Reading a nanobody interface on a ChrR-like cupin

A tryptophan in a surface loop is the most distinctive residue of this site on our target, a ChrR-like cupin domain-containing protein from Streptomycetaceae. Our binder is a nanobody. Every structure and change in binding discussed here is a computer prediction, and none is an observation.

The target sequence: MTDLPKGWDIAHDGELAGTEWIPWGTDGRARAKIAARADGYHVAVVEAEPGYRTDPHIHENTEFFYLIEGRVSNQGHTITAGGLFAAAVGSEHNDFVAETKVKYLSIFKL

The starting nanobody: QVQLVETGGGLVQPGGSLRLSCTASGFTGTLGIMTWYRQAPGKQRELVAVIFSDGSYTNYTDSVRGRFTISRDNTKNMVYLQMNSLKPEDTAVYYCNVYRSRSWGQGTQVTVSS

Backbone model:
């Protein structure tokens, strides 16, 4: 049993290693571990194969993205490792493609 | 590509129960996140419940917590919403969805009225 301060969620490396993968998106090319949660937000560690495409959507809540490894094309912009974006409520996300094998954080709320 | 078909709605008295079903198709493999939303007349669509494919996480909007239960059958790519102790404010069209997809089904009408 982990004693955490109220309102905190911490993913230590041992706990994350034991966290189950879930399918990510609908094209069969990505999987995620949900590493932490707070206030309805989820911190997902995503791995995707080349050619993975995000399902088109409108952001109901702000999304943050940080690319750990690889290269993506996102909304007409190339992002390489160390790059990131923030997408505001109401923005459309309809052009995201993994150009290589990628690993990234997605911080999202449904 | 994703197709969603909701069923199980109907007219029920306050305090009654309904079970909604959603069949999803047009995707590859198993869906990682499945949701129920609802939309009452003149209101924005709101998240009601979410379930992740590993079964370890479910969550609910506060107004339905303790009364509604989301569940899924990964072998049939179905998601369910068991609605108990229904109230007039639960009246809405209920929609299922997969994560943040902008593909929506026709929904199923739930009407709770005395």
């Amino acid at each position: 049993m982990t004693d955490l301060p109220k309102g905190w969620d911490i993913a230590h490396d041992g706990e994350l290693a034991g966290t189950e993968w879930i399918p990510w998106g609908t094209d069969g090319r990505a999987r995620a571990k949900i590493a932490a949660r707070a206030d309805g937000y989820h911190v997902a560690v995503v791995e995707a194969e080349p050619g993975y495409r995000t399902d088109p959507h409108i952001h109901e809540n702000t999304e943050f993205f940080y690319l750990i490894e690889g290269r993506v094309s996102n909304q007409g912009h190339t992002i390489t490792a160390g790059g990131l974006f923030a997408a505001a409520v109401g923005s459309e996300h309809n052009d995201f493609v993994a150009e290589t094998k990628v690993k990234y954080l997605s911080i999202f709320k449904l | 590509q994703v197709q969603l078909v909701e069923t199980g709605g109907g007219l029920v008295q306050p305090g009654g129960s309904l079970r909604l079903s959603c069949t999803a198709s047009g995707f590859t493999g198993t869906l990682g996140i499945m949701t129920w939303y609802r939309q009452a007349p003149g209101k924005q669509r709101e998240l009601v419940a979410v379930i992740f494919s590993d079964g370890s996480y479910t969550n609910y909007t506060d107004s339905v917590r303790g009364r509604f239960t989301i569940s899924r059958d990964n072998t049939k790519n179905m998601v369910y919403l068991q609605m108990n102790s229904l109230k007039p404010e639960d009246t809405a069209v209920y929609y299922c969805n997969v994560y943040r997809s902008r593909s929506w089904g026709q929904g199923t009408q739930v009407t709770v009225s005395s």

Numbering runs sequentially along each chain, with no antibody scheme applied. That tryptophan is target W24, and binder Y99 in CDR3 rests against it and target F108. Binder R100 and R102 form salt bridges with target E63 and E92. CDR1 follows the target loop from T26 to G28, while CDR2 meets target E20, I22, I34, R37, H42 and L110. Each step mutates the running best, initially this design.

Q: If the binder carries V to I at position 50 and F to Y at position 52, does its predicted binding get stronger?

A: No, it stays about the same. In CDR2, the new hydroxyl lets Y52 hydrogen bond to target R37 and H42, but the ring leaves target I22, and I50 only grazes target L110, where valine sits snugly. Polar gains may offset packing losses. We keep the starting design.

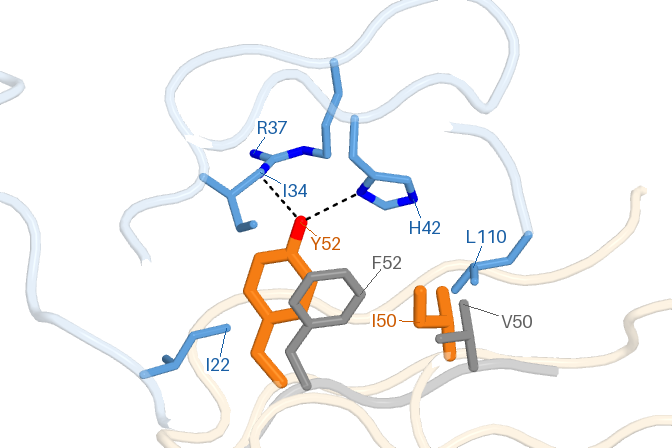
F to Y at 52 and V to I at 50, with old side chains gray, new ones orange, and target I22, I34, R37, H42 and L110 blue. Throughout, dashed lines are the polar contacts of just the one model drawn; the text counts only contacts that most of the models share.

Q: Do F to N at position 52, D to S at position 54 and Y to I at position 99 weaken or strengthen the modelled association?

A: They weaken it greatly. The variant cannot be placed reliably, so its contacts are unknown. Removing the rings that cover target I22, I34, W24 and F108 is a plausible cause. We discard all three mutations.

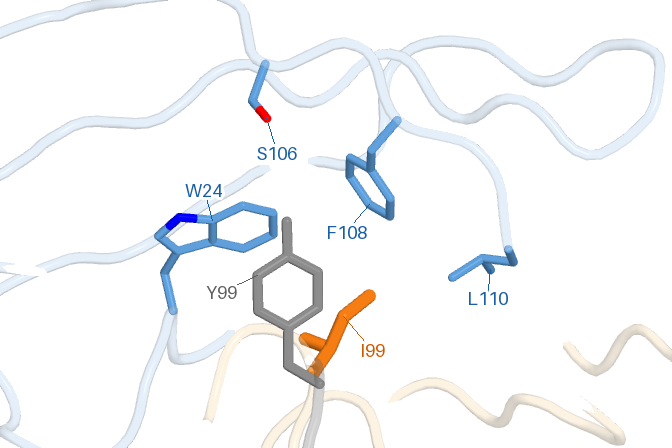
Y to I at 99, with target W24, F108 and L110.

Q: How do Y to F at positions 57 and 99 and R to S at position 102 change predicted engagement?

A: They leave it essentially unchanged. F57 still lies against target R37 and H42, and F99 keeps target W24 and F108 while adding L110, so the rings seem to matter more than their hydroxyls. S102 trades the salt bridge with target E92 for another hydrogen bond to the backbone of target P56. The starting design stays.

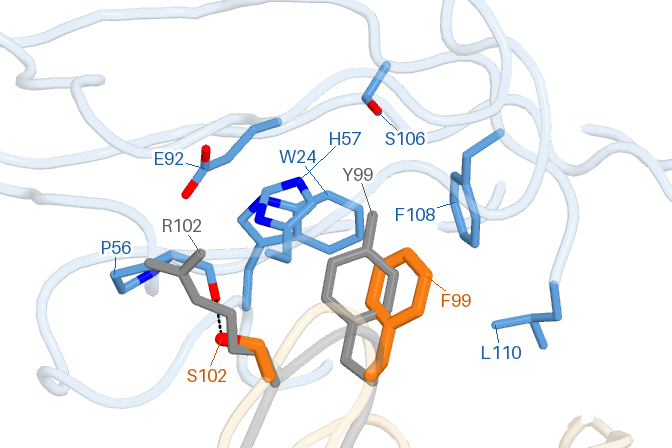
Y to F at 99 and R to S at 102, with target W24, P56, E92 and F108.

Q: Is computed binding impaired by F to W at position 52, V to S at position 98 and R to E at position 102?

A: Yes, severely, and no trustworthy arrangement emerges. Glutamate may be repelled by target E92, the arginine's partner, and tryptophan may crowd target I22 and I34. V98 hardly reaches the target, so its replacement could act through loop shape. None is kept.

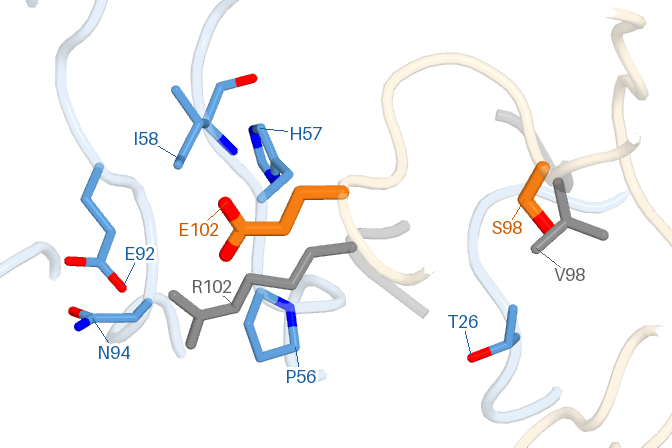
R to E at 102 and V to S at 98, laid onto the earlier design's pose beside target T26, P56 and E92.

Q: With T to N at position 28, R to Q at position 100 and R to G at position 102, is the variant expected to bind worse?

A: No, better. N28 keeps the backbone hydrogen bond with target T26 and adds a bond to the backbone of target D27. Q100 moves from target H57 to W24, and G102 retains only a faint touch. Both salt bridges disappear, so they appear dispensable. Elsewhere, binder T30, I33 and T35 gain target P23, I22 and L110, respectively, and binder D54 leaves the like-charged target E20. The three mutations share the credit and enter the running best.

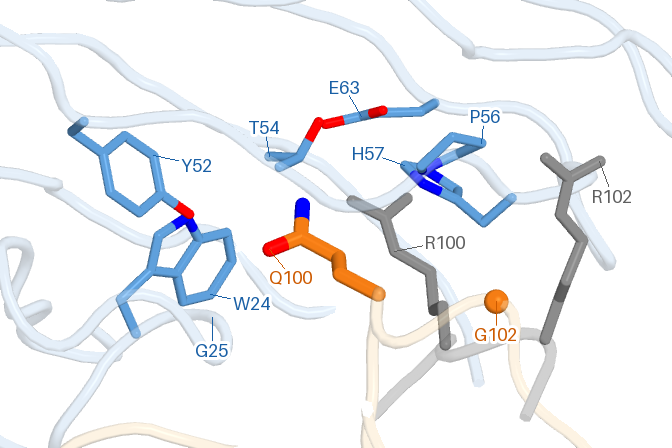
R to Q at 100 and R to G at 102, with target W24, P56, H57 and E63.

Q: If the binder carries F to Y at position 27 and G to D at position 32, does modelled binding get stronger?

A: No, it weakens sharply instead. In CDR1, Y27 loosens the ring's hold on target T26. D32 reaches target W24 and bonds to the backbone of target G25, but binder I33 loses target I22 and binder Q100 loses target W24. A charged side chain may fit poorly in glycine's small space. Both are dropped.

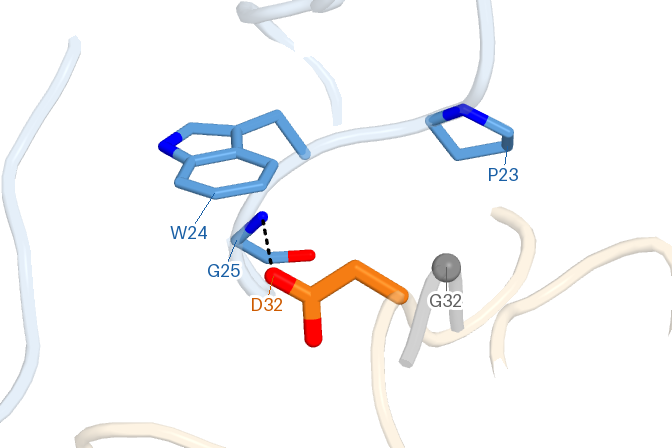
G to D at 32, with target P23, W24 and G25.

Q: Do N to Y at position 28 and T to W at position 35 weaken or strengthen the predicted association?

A: They weaken it greatly. Y28 still touches target D27 but lacks asparagine's hydrogen bond to its backbone. W35 meets target L110 as threonine does, while binder I33 loses that contact, perhaps through crowding. The running best stands.

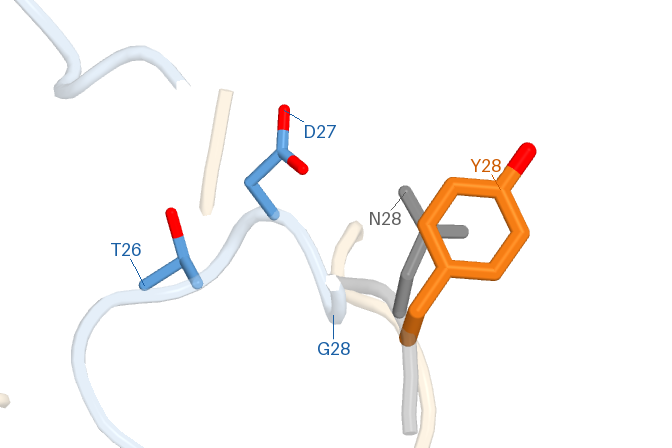
N to Y at 28, with target T26, D27 and G28.

Q: How do V to I at position 50, Y to F at position 99 and S to T at position 101 change computed engagement?

A: They weaken it. I50 and F99 keep their predecessors' partners, and position 101 remains peripheral. Binder I33 loses target L110 and binder Q100 loses target W24, but the mutated residues' own contacts do not explain the decline. We keep none.

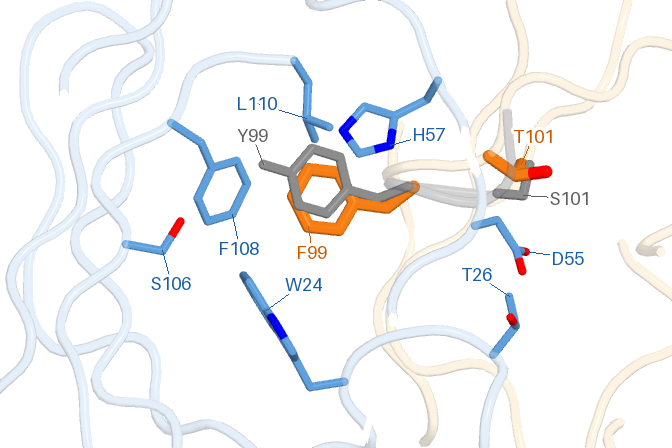
Y to F at 99 and S to T at 101, with target W24, D55, H57 and F108.

Q: Is predicted binding impaired by G to N at position 32 and S to N at position 101?

A: Yes, it is impaired. N101, like serine, only skims the target. N32 settles against target W24, and again binder I33 loses target I22 and binder Q100 loses target W24. A neutral residue repeating aspartate's pattern suggests that size or backbone shape matters at 32. Neither mutation stays.

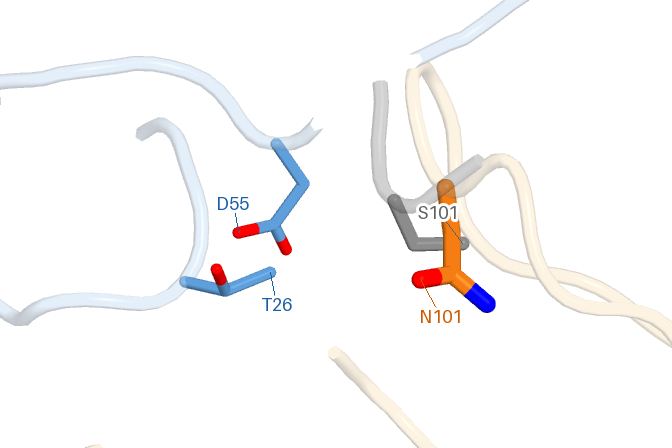
S to N at 101, with target T26 and D55.

Q: With L to P at position 31, D to S at position 54 and G to L at position 55, is the variant expected to bind worse?

A: No, better. Where D54 leans on target I22, S54 hydrogen bonds to target E20, and binder S56 joins it. Hydroxyl donors plausibly suit that carboxylate better than another acid does. P31 gives up leucine's contact with target T26, and L55 has no lasting partner, though either may shape its loop. All three join the running best.

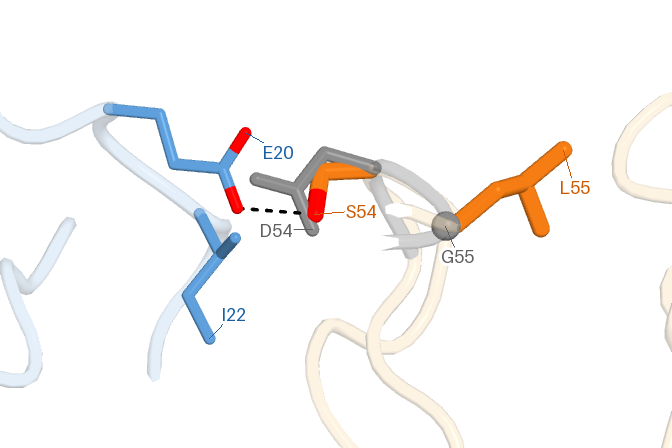
D to S at 54 and G to L at 55, with target E20 and I22.

Q: If the binder carries G to N at position 32, S to D at position 54 and Y to F at position 99, does computed binding get stronger?

A: No, it weakens instead. D54 replaces the hydrogen bond to target E20 with a likely repulsion. N32 again meets target W24 as binder I33 leaves target I22. F99 keeps its partners, but binder T35 and Y37 lose target L110. We set this variant aside.

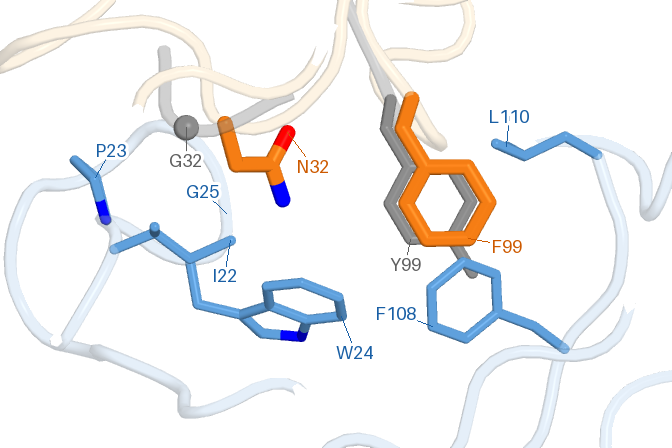
Y to F at 99 and G to N at 32, with target I22, W24, F108 and L110.

Q: Do V to W at position 50 and S to K at position 56 weaken or strengthen the modelled association?

A: They weaken it. W50 adds target H42, and K56 turns a hydrogen bond with target E20 into a salt bridge. Yet binder Y57 and S54 lose their packing against those same residues, so the larger side chains may displace useful neighbours. Neither is retained.

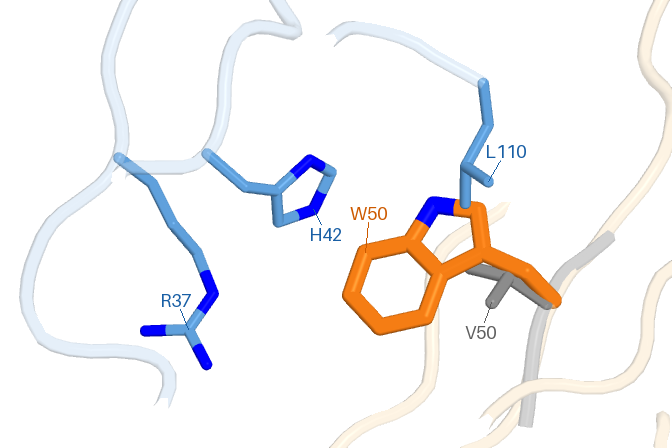
V to W at 50, with target R37, H42 and L110.

Q: How do S to M at position 53, Y to M at position 99 and G to W at position 102 change predicted engagement?

A: They weaken it greatly. M53 finds no stable partner, M99 keeps tyrosine's partners without its flat ring, and W102 reaches target H57 and E60. Meanwhile binder I33 loses target F108 and L110, and binder Y37 also loses the latter, suggesting a poorer fit on this hydrophobic patch. The running best holds.

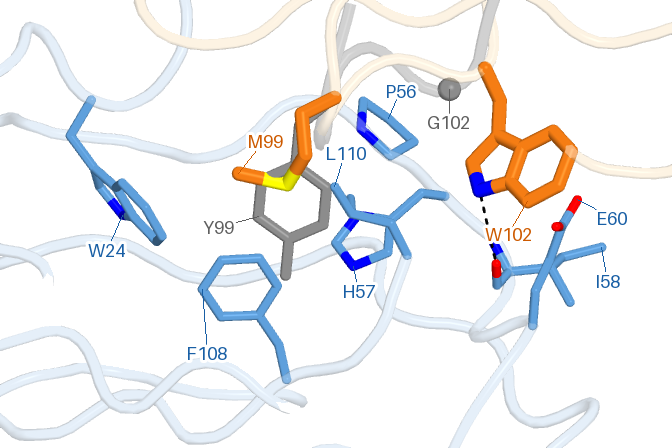
Y to M at 99 and G to W at 102, with target W24, H57, E60 and F108.

Q: Is modelled binding impaired by Y to I at position 99 and Q to F at position 100?

A: Yes, severely. I99 loses target W24, while F100 spreads across target W24, H57 and F108. Binder I33 again loses target F108 and L110. A ring at 100 apparently cannot replace one at 99, and we drop the pair.

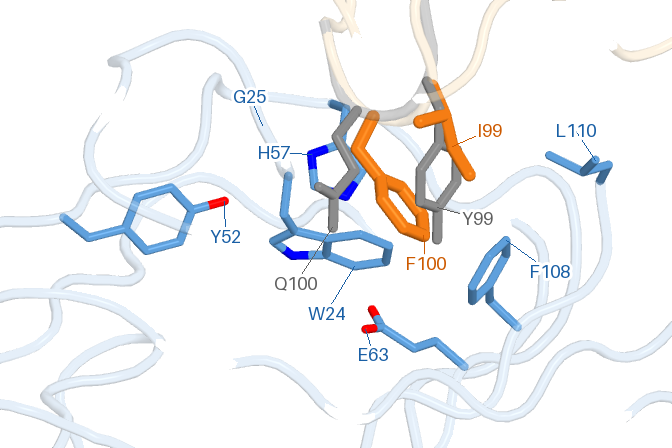
Q to F at 100 and Y to I at 99, with target W24, H57, F108 and L110.

Q: With F to M at position 27 and Q to L at position 100, is the variant expected to bind worse?

A: No, better. M27 keeps the contact with target T26. L100 holds target W24, as glutamine does, and adds target G25 and H57 with no losses elsewhere. Leucine's nonpolar surface may suit these rings, though its effect is not separated from methionine's. Both enter the running best.

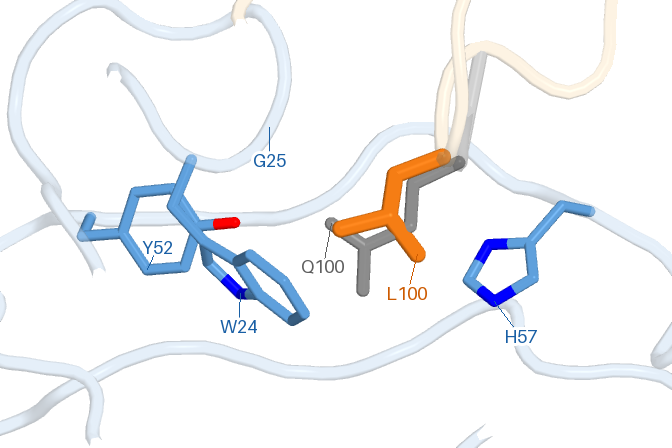
Q to L at 100, with target W24, G25, Y52 and H57.

Q: If the binder carries G to L at position 32, F to L at position 52 and Y to N at position 99, does predicted binding get stronger?

A: No, it weakens drastically, leaving no dependable structure to inspect. The likely costs are added bulk at 32 and the missing rings against target I22, I34, W24 and F108. Nothing is carried forward.

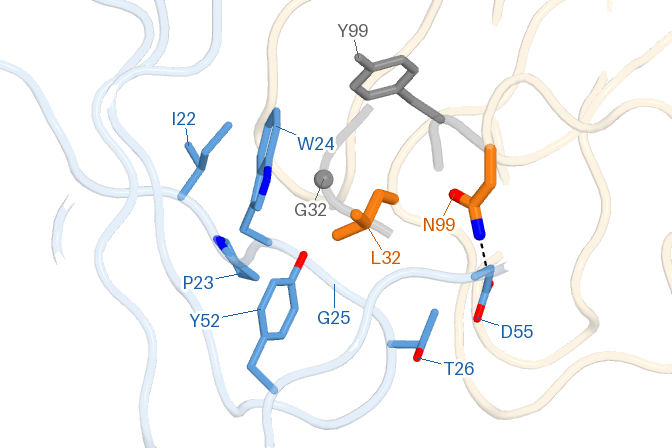
Y to N at 99 and G to L at 32, with target I22, P23, W24 and G25.

Q: Do M to Y at position 27, N to Q at position 28 and G to L at position 32 weaken or strengthen the computed association?

A: They weaken it greatly. Y27 keeps target T26, but the longer Q28 loses the hydrogen bonds to target T26 and D27, and L32 makes no lasting contact. Binder F52 leaves target I22, binder S54 loses its bond to target E20, and binder Y37 moves from target L110 to E60 and N61, suggesting that the whole nanobody shifts. We discard these mutations.

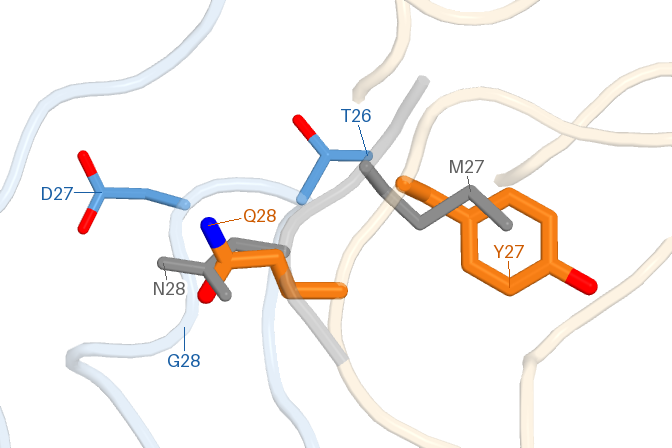
N to Q at 28 and M to Y at 27, with target T26, D27 and G28.

The overall best carries M27, N28, P31, S54, L55, L100 and G102. It has a confidently modelled interface and is predicted to bind far better than the start.

Its sequence: QVQLVETGGGLVQPGGSLRLSCTASGMNGTPGIMTWYRQAPGKQRELVAVIFSSLSYTNYTDSVRGRFTISRDNTKNMVYLQMNSLKPEDTAVYYCNVYLSGSWGQGTQVTVSS

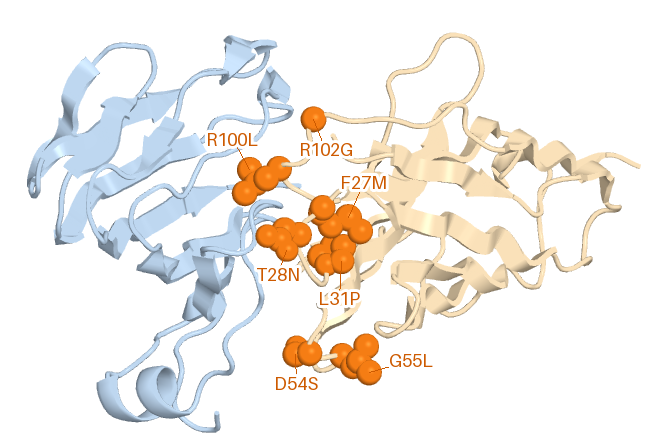
The whole final complex, with the target pale blue, the binder pale orange and side chains that differ from the start as orange spheres.

So what does this target want? The predictions favor an aromatic ring at binder position 99 against target W24, F108 and L110, with leucine beside it at 100. They favor rings of moderate size at binder 52, by target I22 and I34, and at binder 57, by target R37 and H42. Binder I33, T35, Y37, L47 and V50 complete the packing around target L110. The preferred polar partners are short and neutral: asparagine at 28 for the backbone of target T26 and D27, and serines at 54 and 56 for target E20.

Because mutations always arrive in groups here, each preference is an inference. With that caution, the predictions favor keeping glycine at binder 32 and avoiding an acid at 54, tryptophan at 35 or 50, larger residues at 28 and a nonaromatic residue at 99.